Swapping side chains in a nanobody against a glyoxalase-like protein

The target was a glyoxalase-like domain-containing protein from the Terrabacteria group.

Target sequence: MLRIGAVVLQVADTTRSGEFWSRALGFERGANPDFLVPPAPSDGVRLHLDESDRTHLDLWTDSPREQAAEVERLVGLGATRVEWDYPQDADFVVLADPVGTLFCVIDTSR

Starting nanobody, numbered sequentially along its chain: QVQLVESGGALVQPGGSLRLSCAASGFTFSENPMRWYRQAPGKEREWVAGIGRSSSNTKYEDSVKGRFTISRDDARNTVYLQMNSLKPEDTAVYYCAKKHPMSTREPLNYWGQGTQVTVSS

The two are predicted to dock like this:
Amino acid sequence: MLRIGAVVLQVADTTRSGEFWSRALGFERGANPDFLVPPAPSDGVRLHLDESDRTHLDLWTDSPREQAAEVERLVGLGATRVEWDYPQDADFVVLADPVGTLFCVIDTSR
Amino acid sequence: QVQLVESGGALVQPGGSLRLSCAASGFTFSENPMRWYRQAPGKEREWVAGIGRSSSNTKYEDSVKGRFTISRDDARNTVYLQMNSLKPEDTAVYYCAKKHPMSTREPLNYWGQGTQVTVSS
Repeated sequence: MLRIGAVVLQVADTTRSGEFWSRALGFERGANPDFLVPPAPSDGVRLHLDESDRTHLDLWTDSPREQAAEVERLVGLGATRVEWDYPQDADFVVLADPVGTLFCVIDTSR
Repeated sequence: QVQLVESGGALVQPGGSLRLSCAASGFTFSENPMRWYRQAPGKEREWVAGIGRSSSNTKYEDSVKGRFTISRDDARNTVYLQMNSLKPEDTAVYYCAKKHPMSTREPLNYWGQGTQVTVSS
């Protein structure tokens, strides 16, 4: 099922911002210390801090088939596929919403 | 085209020191965080250290804290890993890495070819 898996937040300094947001939200650092994880899924959505990527939503799907179907459905709603330099075996697809805001659709089974 | 080239790996005795370098090209180096990973024989590649856009924004895996220092020289497009007090368990191929833009899970990176560090008596 398509869902918000994480909010990627662009910050100037992941260490300082991570300390603030961890304390502000009561989130813990994951194995990647730039990933802030709610204590339970019902407590919120993961916050992923990044110094180089723009702020965006990571939408999750549970299989490559679901990812493909959801991408087609979102394009039908007005999203646009974006030309992107993907790594080999990428688990994500970059789309733009109707006004150009970029987001990702991810296959979490990978 | 992103290119990362590691160098400086060698055979050293326990307690020794070694400095690794990673020359980067094909992107705006000063605007990108950089990371070091390592992979020991038969093990998965693991994160070792990271440096943000600011040289003061550094992070380390617990087993290397106090022994390893990551740094960057933006004028030379180079990231370094100074490794002191080396132990046999530090034996690995060391990789520098840059994240693919918008990749979102652990981690789809551009990788170099790696440089071998061997710590043995």

All structures and binding outcomes described here were computed, not measured.

The first step made the swaps K59Y, P101E and M102L in the starting nanobody, which served as the template, the best design so far. Predicted binding was greatly weakened, and no reliable complex emerged. In the template, binder K59 formed a salt bridge with target D34, the backbone of binder P101 hydrogen-bonded to target W84, and binder M102 lay in a largely hydrophobic pocket formed by target H56, W84, V94, L102 and C104. The loss could not be assigned to any one swap, and none was kept.

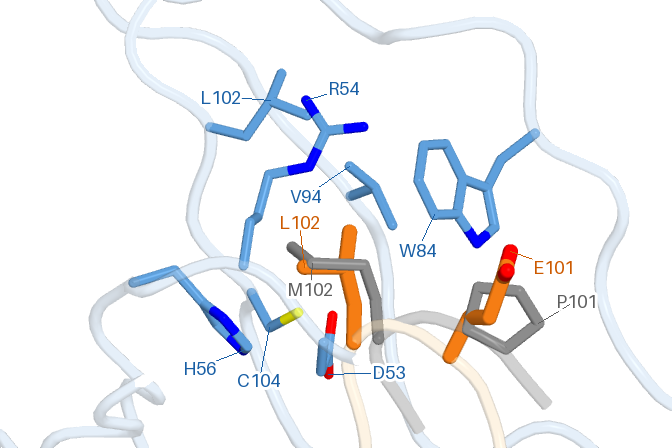
Binder swaps M102L and P101E near target D53, H56, W84 and V94, with old side chains in gray, new ones in orange and target residues in blue. In every panel, a dashed line is a polar contact in that particular model; a bond that most other predictions lack is treated as absent in the text.

With K99V, H100L and M102Y, binding was expected to fall far below that of the template. These neighbors in the binder's CDR3 loop had different roles: K99 paired with target D50 and D53, H100 rested against target P87, and M102 occupied the pocket. Valine cannot form salt bridges, and tyrosine may have fitted poorly, but the variant could not be placed confidently enough to tell. The template stood.

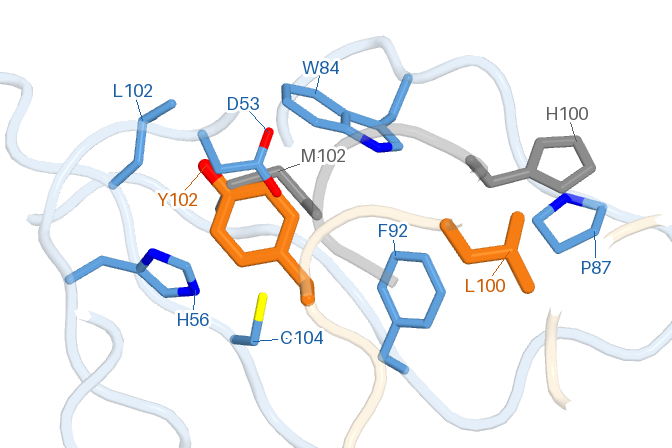
Binder swaps M102Y and H100L, with target H56, W84, P87 and F92.

In the models, R53N, N57H, K99E and M102L together appeared to compromise binding severely. Binder R53 and N57, in CDR2, had both hydrogen-bonded to target E51, and the variant had no dependable position on the target. Glutamate at binder position 99 would have faced target D50 and D53, making charge repulsion one plausible contributor. The set was discarded.

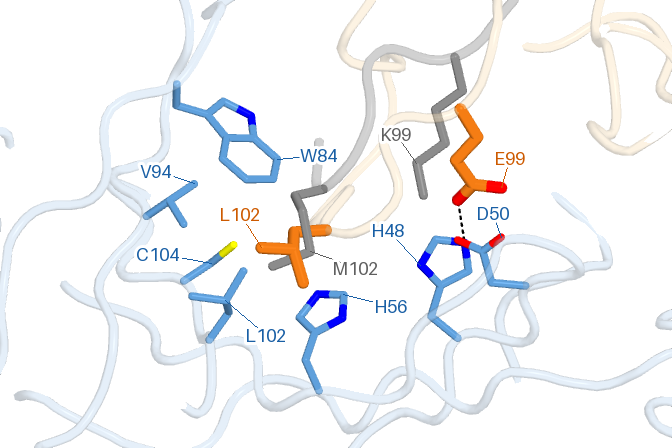
Binder swaps M102L and K99E, with target H48, D50, H56 and W84.

Predicted affinity for the H100T variant went down. Threonine still touched target P87, as histidine had, and binder T104 gained contact with target V8 and H48, but the backbone hydrogen bond from binder P101 to target W84 disappeared. Histidine, which was retained, may therefore have helped to position the neighboring backbone.

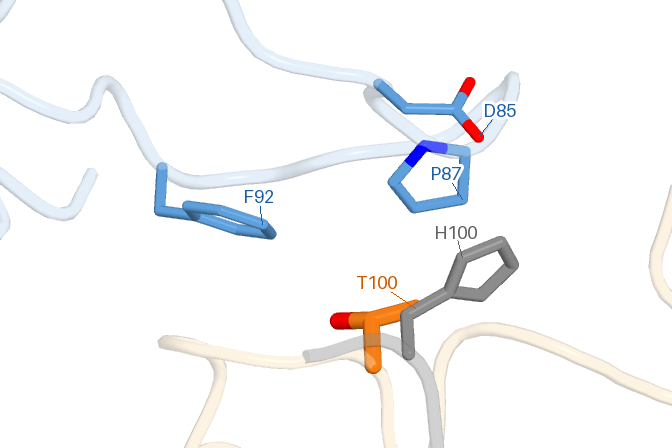
Binder swap H100T beside target D85, P87 and F92.

Modelled affinity for the target after R53A, N57D, P101A and S103Y was sharply reduced. No trustworthy complex was obtained, leaving several possible causes. Aspartate at binder position 57 would have sat near the acidic target residues D13 and E51, alanine may have loosened a backbone that proline had restrained, and tyrosine needed much more room than binder S103 had occupied against target F92. The template was unchanged.

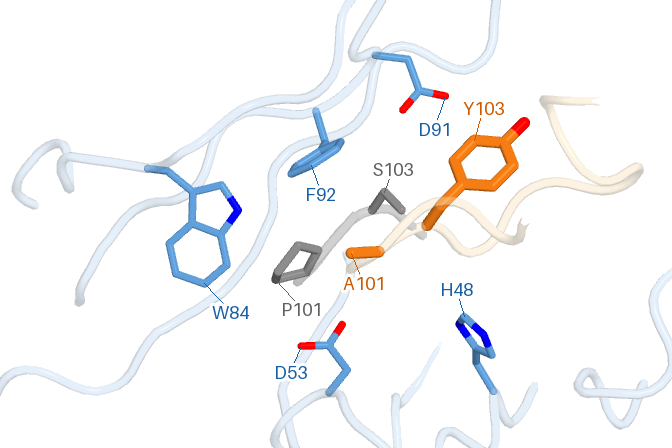
Binder swaps S103Y and P101A, with target D53, W84, D91 and F92.

For K99L, the prediction was weaker binding than the template's. The binder's lysine had formed salt bridges with target D50 and D53, whereas leucine only grazed D50. A new contact between binder P33 and target S52 evidently did not compensate. This single swap suggested that the acidic patch needed a positive partner, and lysine stayed.

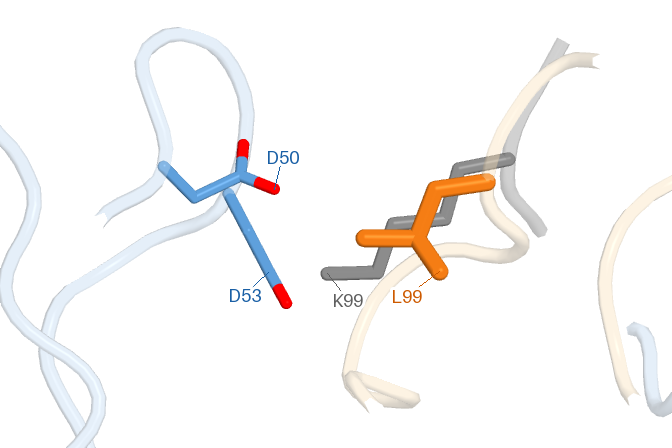
Binder swap K99L beside target D50 and D53.

Once P101G was introduced, binding was expected to decrease steeply. Binder P101 had hydrogen-bonded to target W84 through its backbone, which glycine could in principle also do, yet no convincing bound arrangement was found. Proline restricts the backbone while glycine frees it, so the ring probably held CDR3 in a shape that suited the target. The swap was dropped.

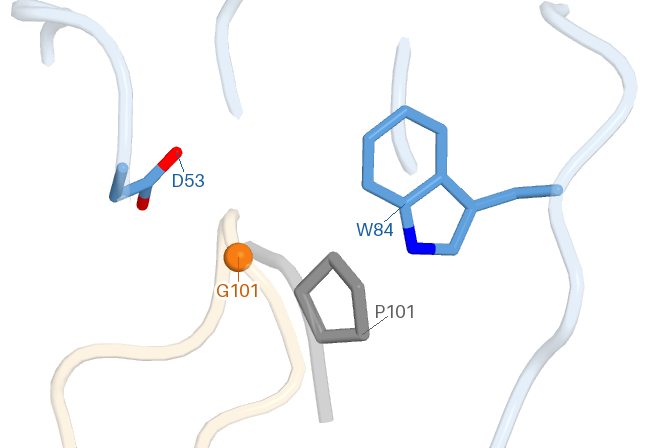
Binder swap P101G beside target D53 and W84.

By computation, L108V appeared to be neutral for binding. Leucine at this CDR3 position had leaned on target P87 and F92. The shorter valine kept P87 and exchanged F92 for target D91, while binder W47 picked up contacts with target A31 and N32. The position seemed tolerant, but with no clear gain the template kept its leucine.

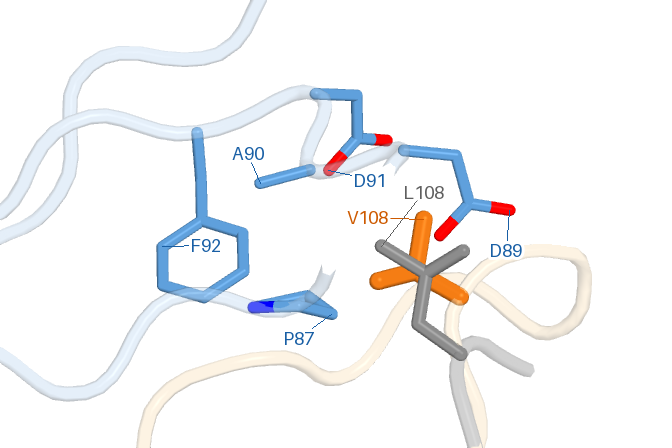
Binder swap L108V, with target P87, D91 and F92.

Predicted affinity for the variant carrying P33Y, N57L, H100Y and S103F dropped a long way. In the template, binder P33 in CDR1 lay against target E51, and binder N57 hydrogen-bonded to target T15 and E51. Leucine's side chain could not make such bonds, and the new aromatic rings may have crowded the interface. Without a reliable complex these remained conjectures, and the swaps were set aside.

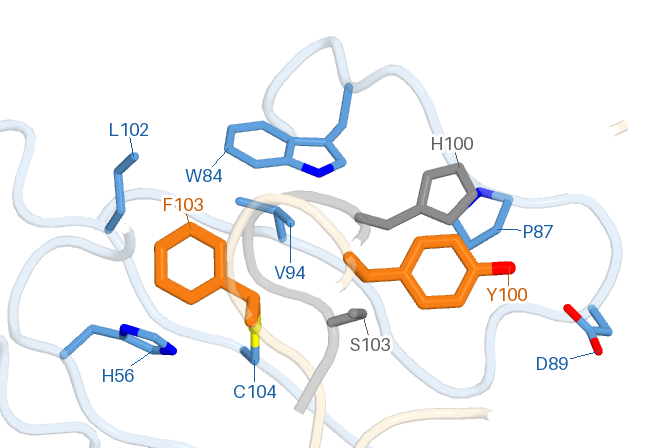
Binder swaps S103F and H100Y, with target H56, W84, P87 and D89.

After P101N, computed affinity for the target was much reduced. The nanobody again lacked a credible placement, so the fate of its backbone bond to target W84 could not be followed. Asparagine offered a polar side chain but, like glycine, no ring to restrain the loop. This strengthened the inference that proline mattered for shape, and it remained in the template.

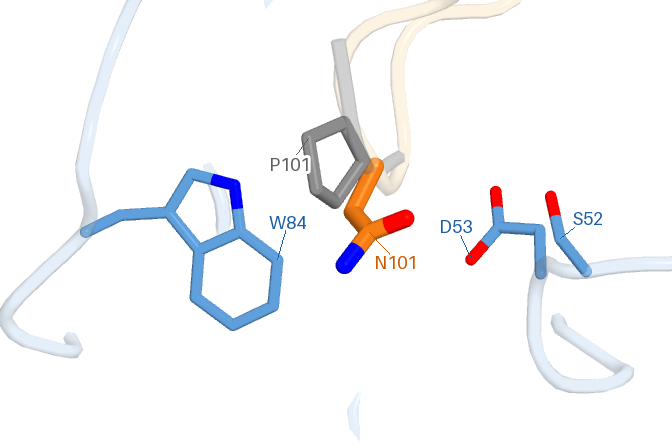
Binder swap P101N beside target S52, D53 and W84.

The call for S103E was a large loss of predicted binding. The binder's small serine had nestled against target F92, and the glutamate variant gave no well-defined complex. A longer, negatively charged side chain may have been hard to accommodate beside that aromatic ring, particularly with target D50 and D58 in the vicinity. Serine was kept.

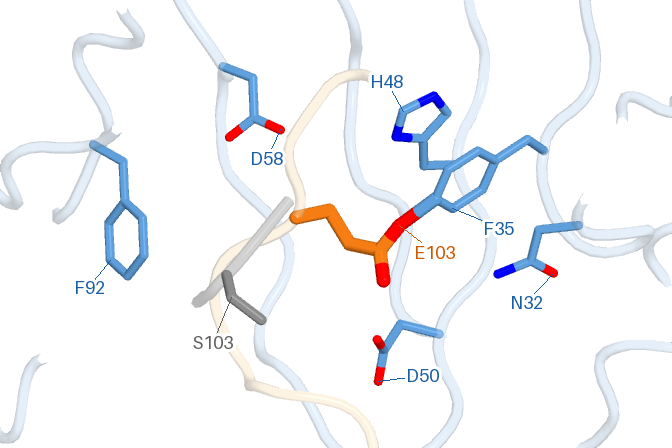
Binder swap S103E, with target F35, H48, D50, D58 and F92.

With K99Y, P101W and M102A in place, binding was expected to decrease greatly. The binder had given up the charge that met target D50 and D53, the proline next to target W84, and most of the side chain that filled the pocket. Earlier single swaps at positions 99 and 101 made both suspect, but no reliable structure was available to apportion the loss. None was carried forward.

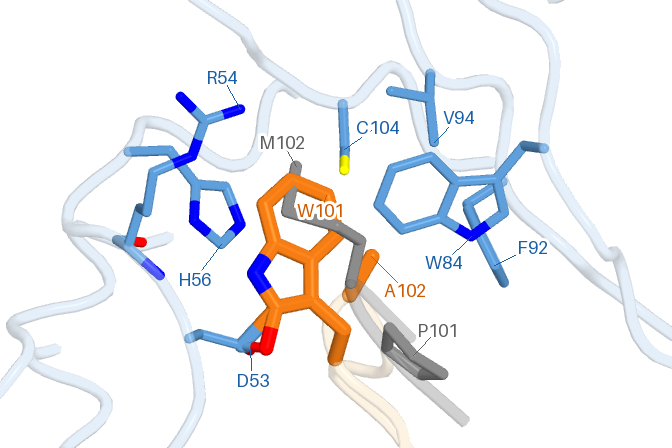
Binder swaps M102A and P101W, with target H56, W84, F92 and V94.

According to the models, R53P appeared to boost binding. Proline stayed against target E51 but lost the hydrogen bonds that the binder's arginine had made there. Binder R35 gained a salt bridge to target E51, and binder W47 and K99 settled against target N32 and D50, respectively, although binder N57 and K59 lost hydrogen bonds to target T15. The benefit may thus have come from rearrangement around the swap. This variant became the template.

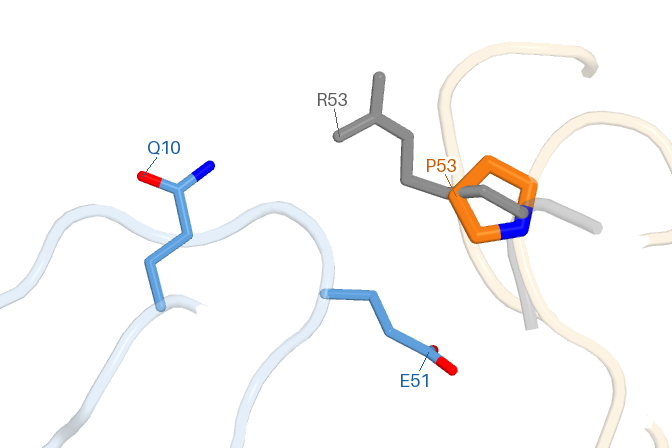
Binder swap R53P beside target Q10 and E51.

Predicted affinity for the M102F variant went down relative to the new template. Phenylalanine preserved the backbone hydrogen bond to target D53 and most of methionine's pocket contacts, adding packing against D53 and losing it against target F103. Elsewhere, binder Y110 gained a hydrogen bond to target D85, but binder R35 lost its bridge to target E51, and binder W47 left target N32 and P33. In this setting the rigid ring may have shifted the nanobody unfavorably. The template kept methionine.

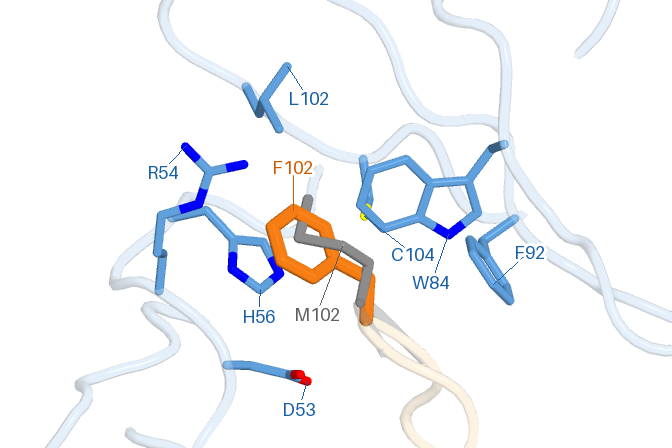
Binder swap M102F among target D53, R54, H56, W84 and C104.

Modelled affinity for the target after N32S, R35L, P53E and M102L was greatly reduced, and the complex could not be placed with confidence. Binder N32 had only brushed target S52, but binder R35, also in CDR1, had formed salt bridges with target D34 and E51. Removing that positive charge while setting a glutamate beside target E51 may have spoiled the charge match, although the pocket swap could also have contributed. All were rejected.

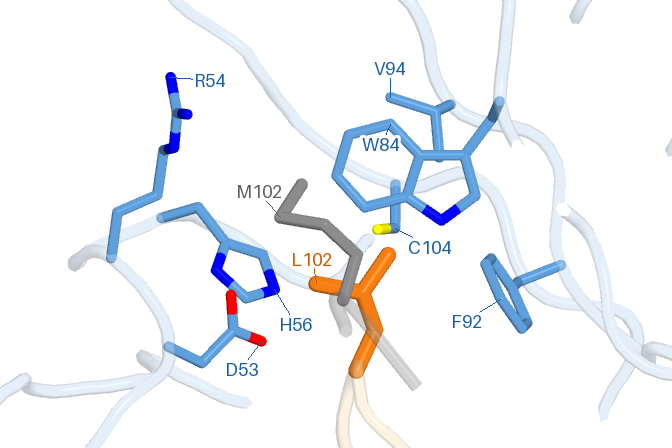
Binder swap M102L among target H56, W84, F92, V94 and C104.

For P53I, M102F, T104Y and L108D together, the prediction was improved binding relative to the template. Binder I53 regained a backbone hydrogen bond to target E51, plausibly because isoleucine has the amide hydrogen that proline lacks. Binder F102 filled the pocket and this time also reached target F92. Binder T104 had touched target H48 and hydrogen-bonded to target D58, whereas tyrosine lay against target F35.

There were apparent costs as well. Binder D108 kept leucine's contact with target P87 but brought a negative charge close to target D91, and binder R35 lost its salt bridges. Aromatic packing may have outweighed these, although no single swap could be credited. All four entered the template.

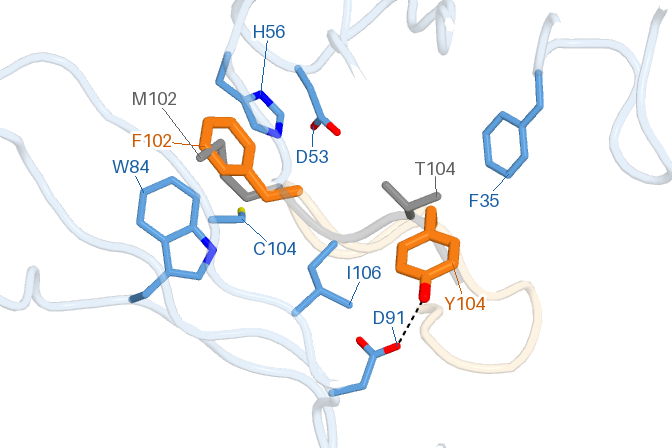
Binder swaps M102F and T104Y, with target F35, H56, W84, D91 and I106.

Once E31S, S55G and N109Q were added, one in each CDR, binding was expected to increase. Binder S31 only skimmed target E51 and S52, as the glutamate had, and binder positions 55 and 109 made no lasting contact before or after. Binder N57 gained a hydrogen bond to target T14. Removing a negative charge near an acidic surface may have helped, but the contacts did not clearly explain the gain. The template took up all three swaps.

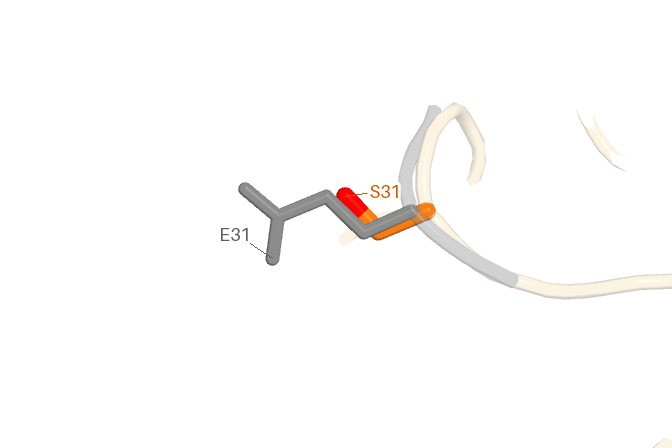
Binder swap E31S, with no target residue close enough to be drawn.

In the models, I53R, G55S, Y104T and D108L, each restoring a starting residue, appeared to compromise binding. Arginine added a hydrogen bond to the backbone of target E51, leucine removed the like charge near target D91, and binder position 55 still made no steady contact. However, binder Y104 had by now been touching target F35, D91 and I106 and hydrogen-bonding to D91, and threonine kept only F35. Binder H100 also lost a hydrogen bond to the backbone of target D85. Losing tyrosine was a plausible cause, though it was not tested alone, and the template stood.

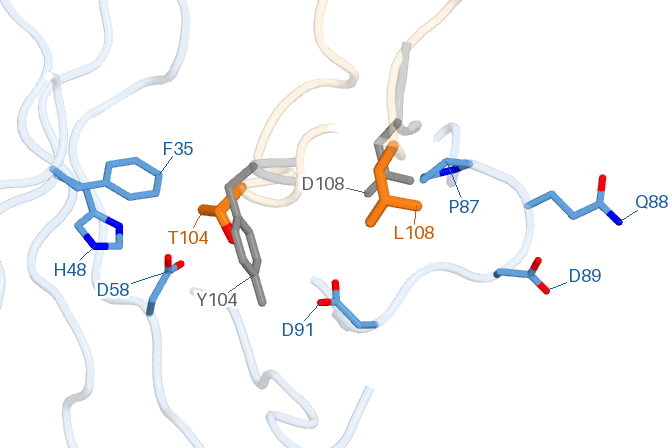
Binder swaps Y104T and D108L, with target F35, H48, P87 and D91.

Predicted affinity for the F102M variant went down sharply. Methionine kept the backbone hydrogen bond to target D53 and reached target F103, but lost the ring's packing against target D53 and F92. Despite some gains elsewhere, binder P33, N57 and Y104 lost their packing against target E51, D13 and F35, respectively. Since methionine had been favored in an earlier template, the best occupant of the pocket apparently depended on the rest of the binder, perhaps on nearby Y104. Phenylalanine stayed.

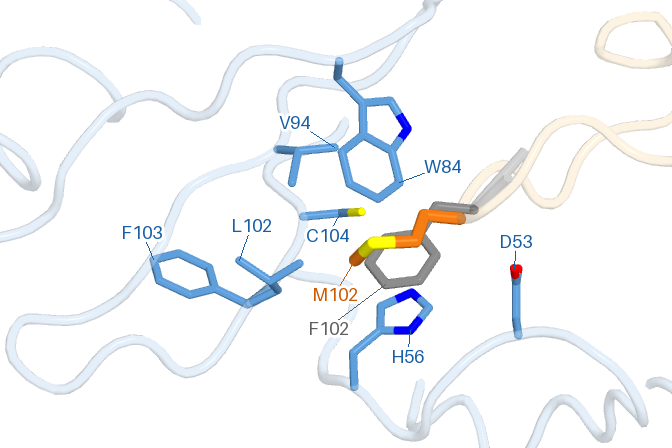
Binder swap F102M among target D53, H56, W84, V94 and F103.

The best design overall carried E31S, R53I, S55G, M102F, T104Y, L108D and N109Q relative to the start. It was predicted to bind far better than the starting nanobody, with a confidently modelled interface.

Final nanobody: QVQLVESGGALVQPGGSLRLSCAASGFTFSSNPMRWYRQAPGKEREWVAGIGISGSNTKYEDSVKGRFTISRDDARNTVYLQMNSLKPEDTAVYYCAKKHPFSYREPDQYWGQGTQVTVSS

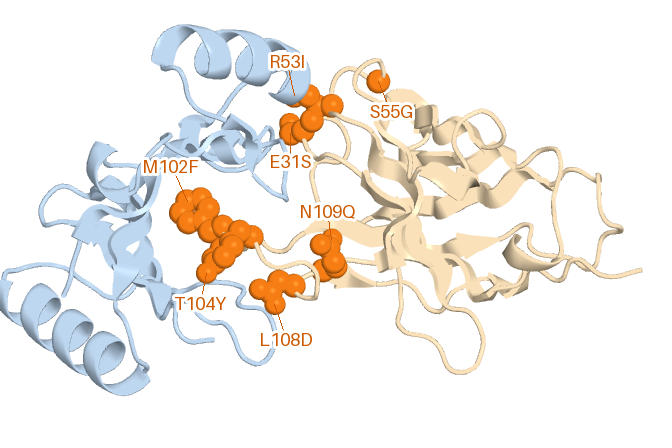
The whole final complex, with the target in pale blue, the binder in pale orange and the side chains that differ from the start as orange spheres.

The predictions favored a binder whose CDR3 filled the hydrophobic pocket around target W84 and met the surrounding acids with polar or positive groups. Binder position 102 called for a large hydrophobic side chain: phenylalanine in the final setting, which included tyrosine at 104, but methionine in an earlier one. Single swaps supported lysine at 99 for target D50 and D53, histidine at 100, a loop-restraining proline at 101 and a small serine at 103. Around this core, binder P33, I53 and N57 met target E51, binder K59 and R105 formed salt bridges with target D34 and D91, and binder Y110 hydrogen-bonded to target D85, while binder position 108 seemed comparatively tolerant. The predictions argued against removing the charge at 99, replacing the proline at 101, placing a long acidic side chain at 103, or choosing the pocket residue without regard to its neighbors.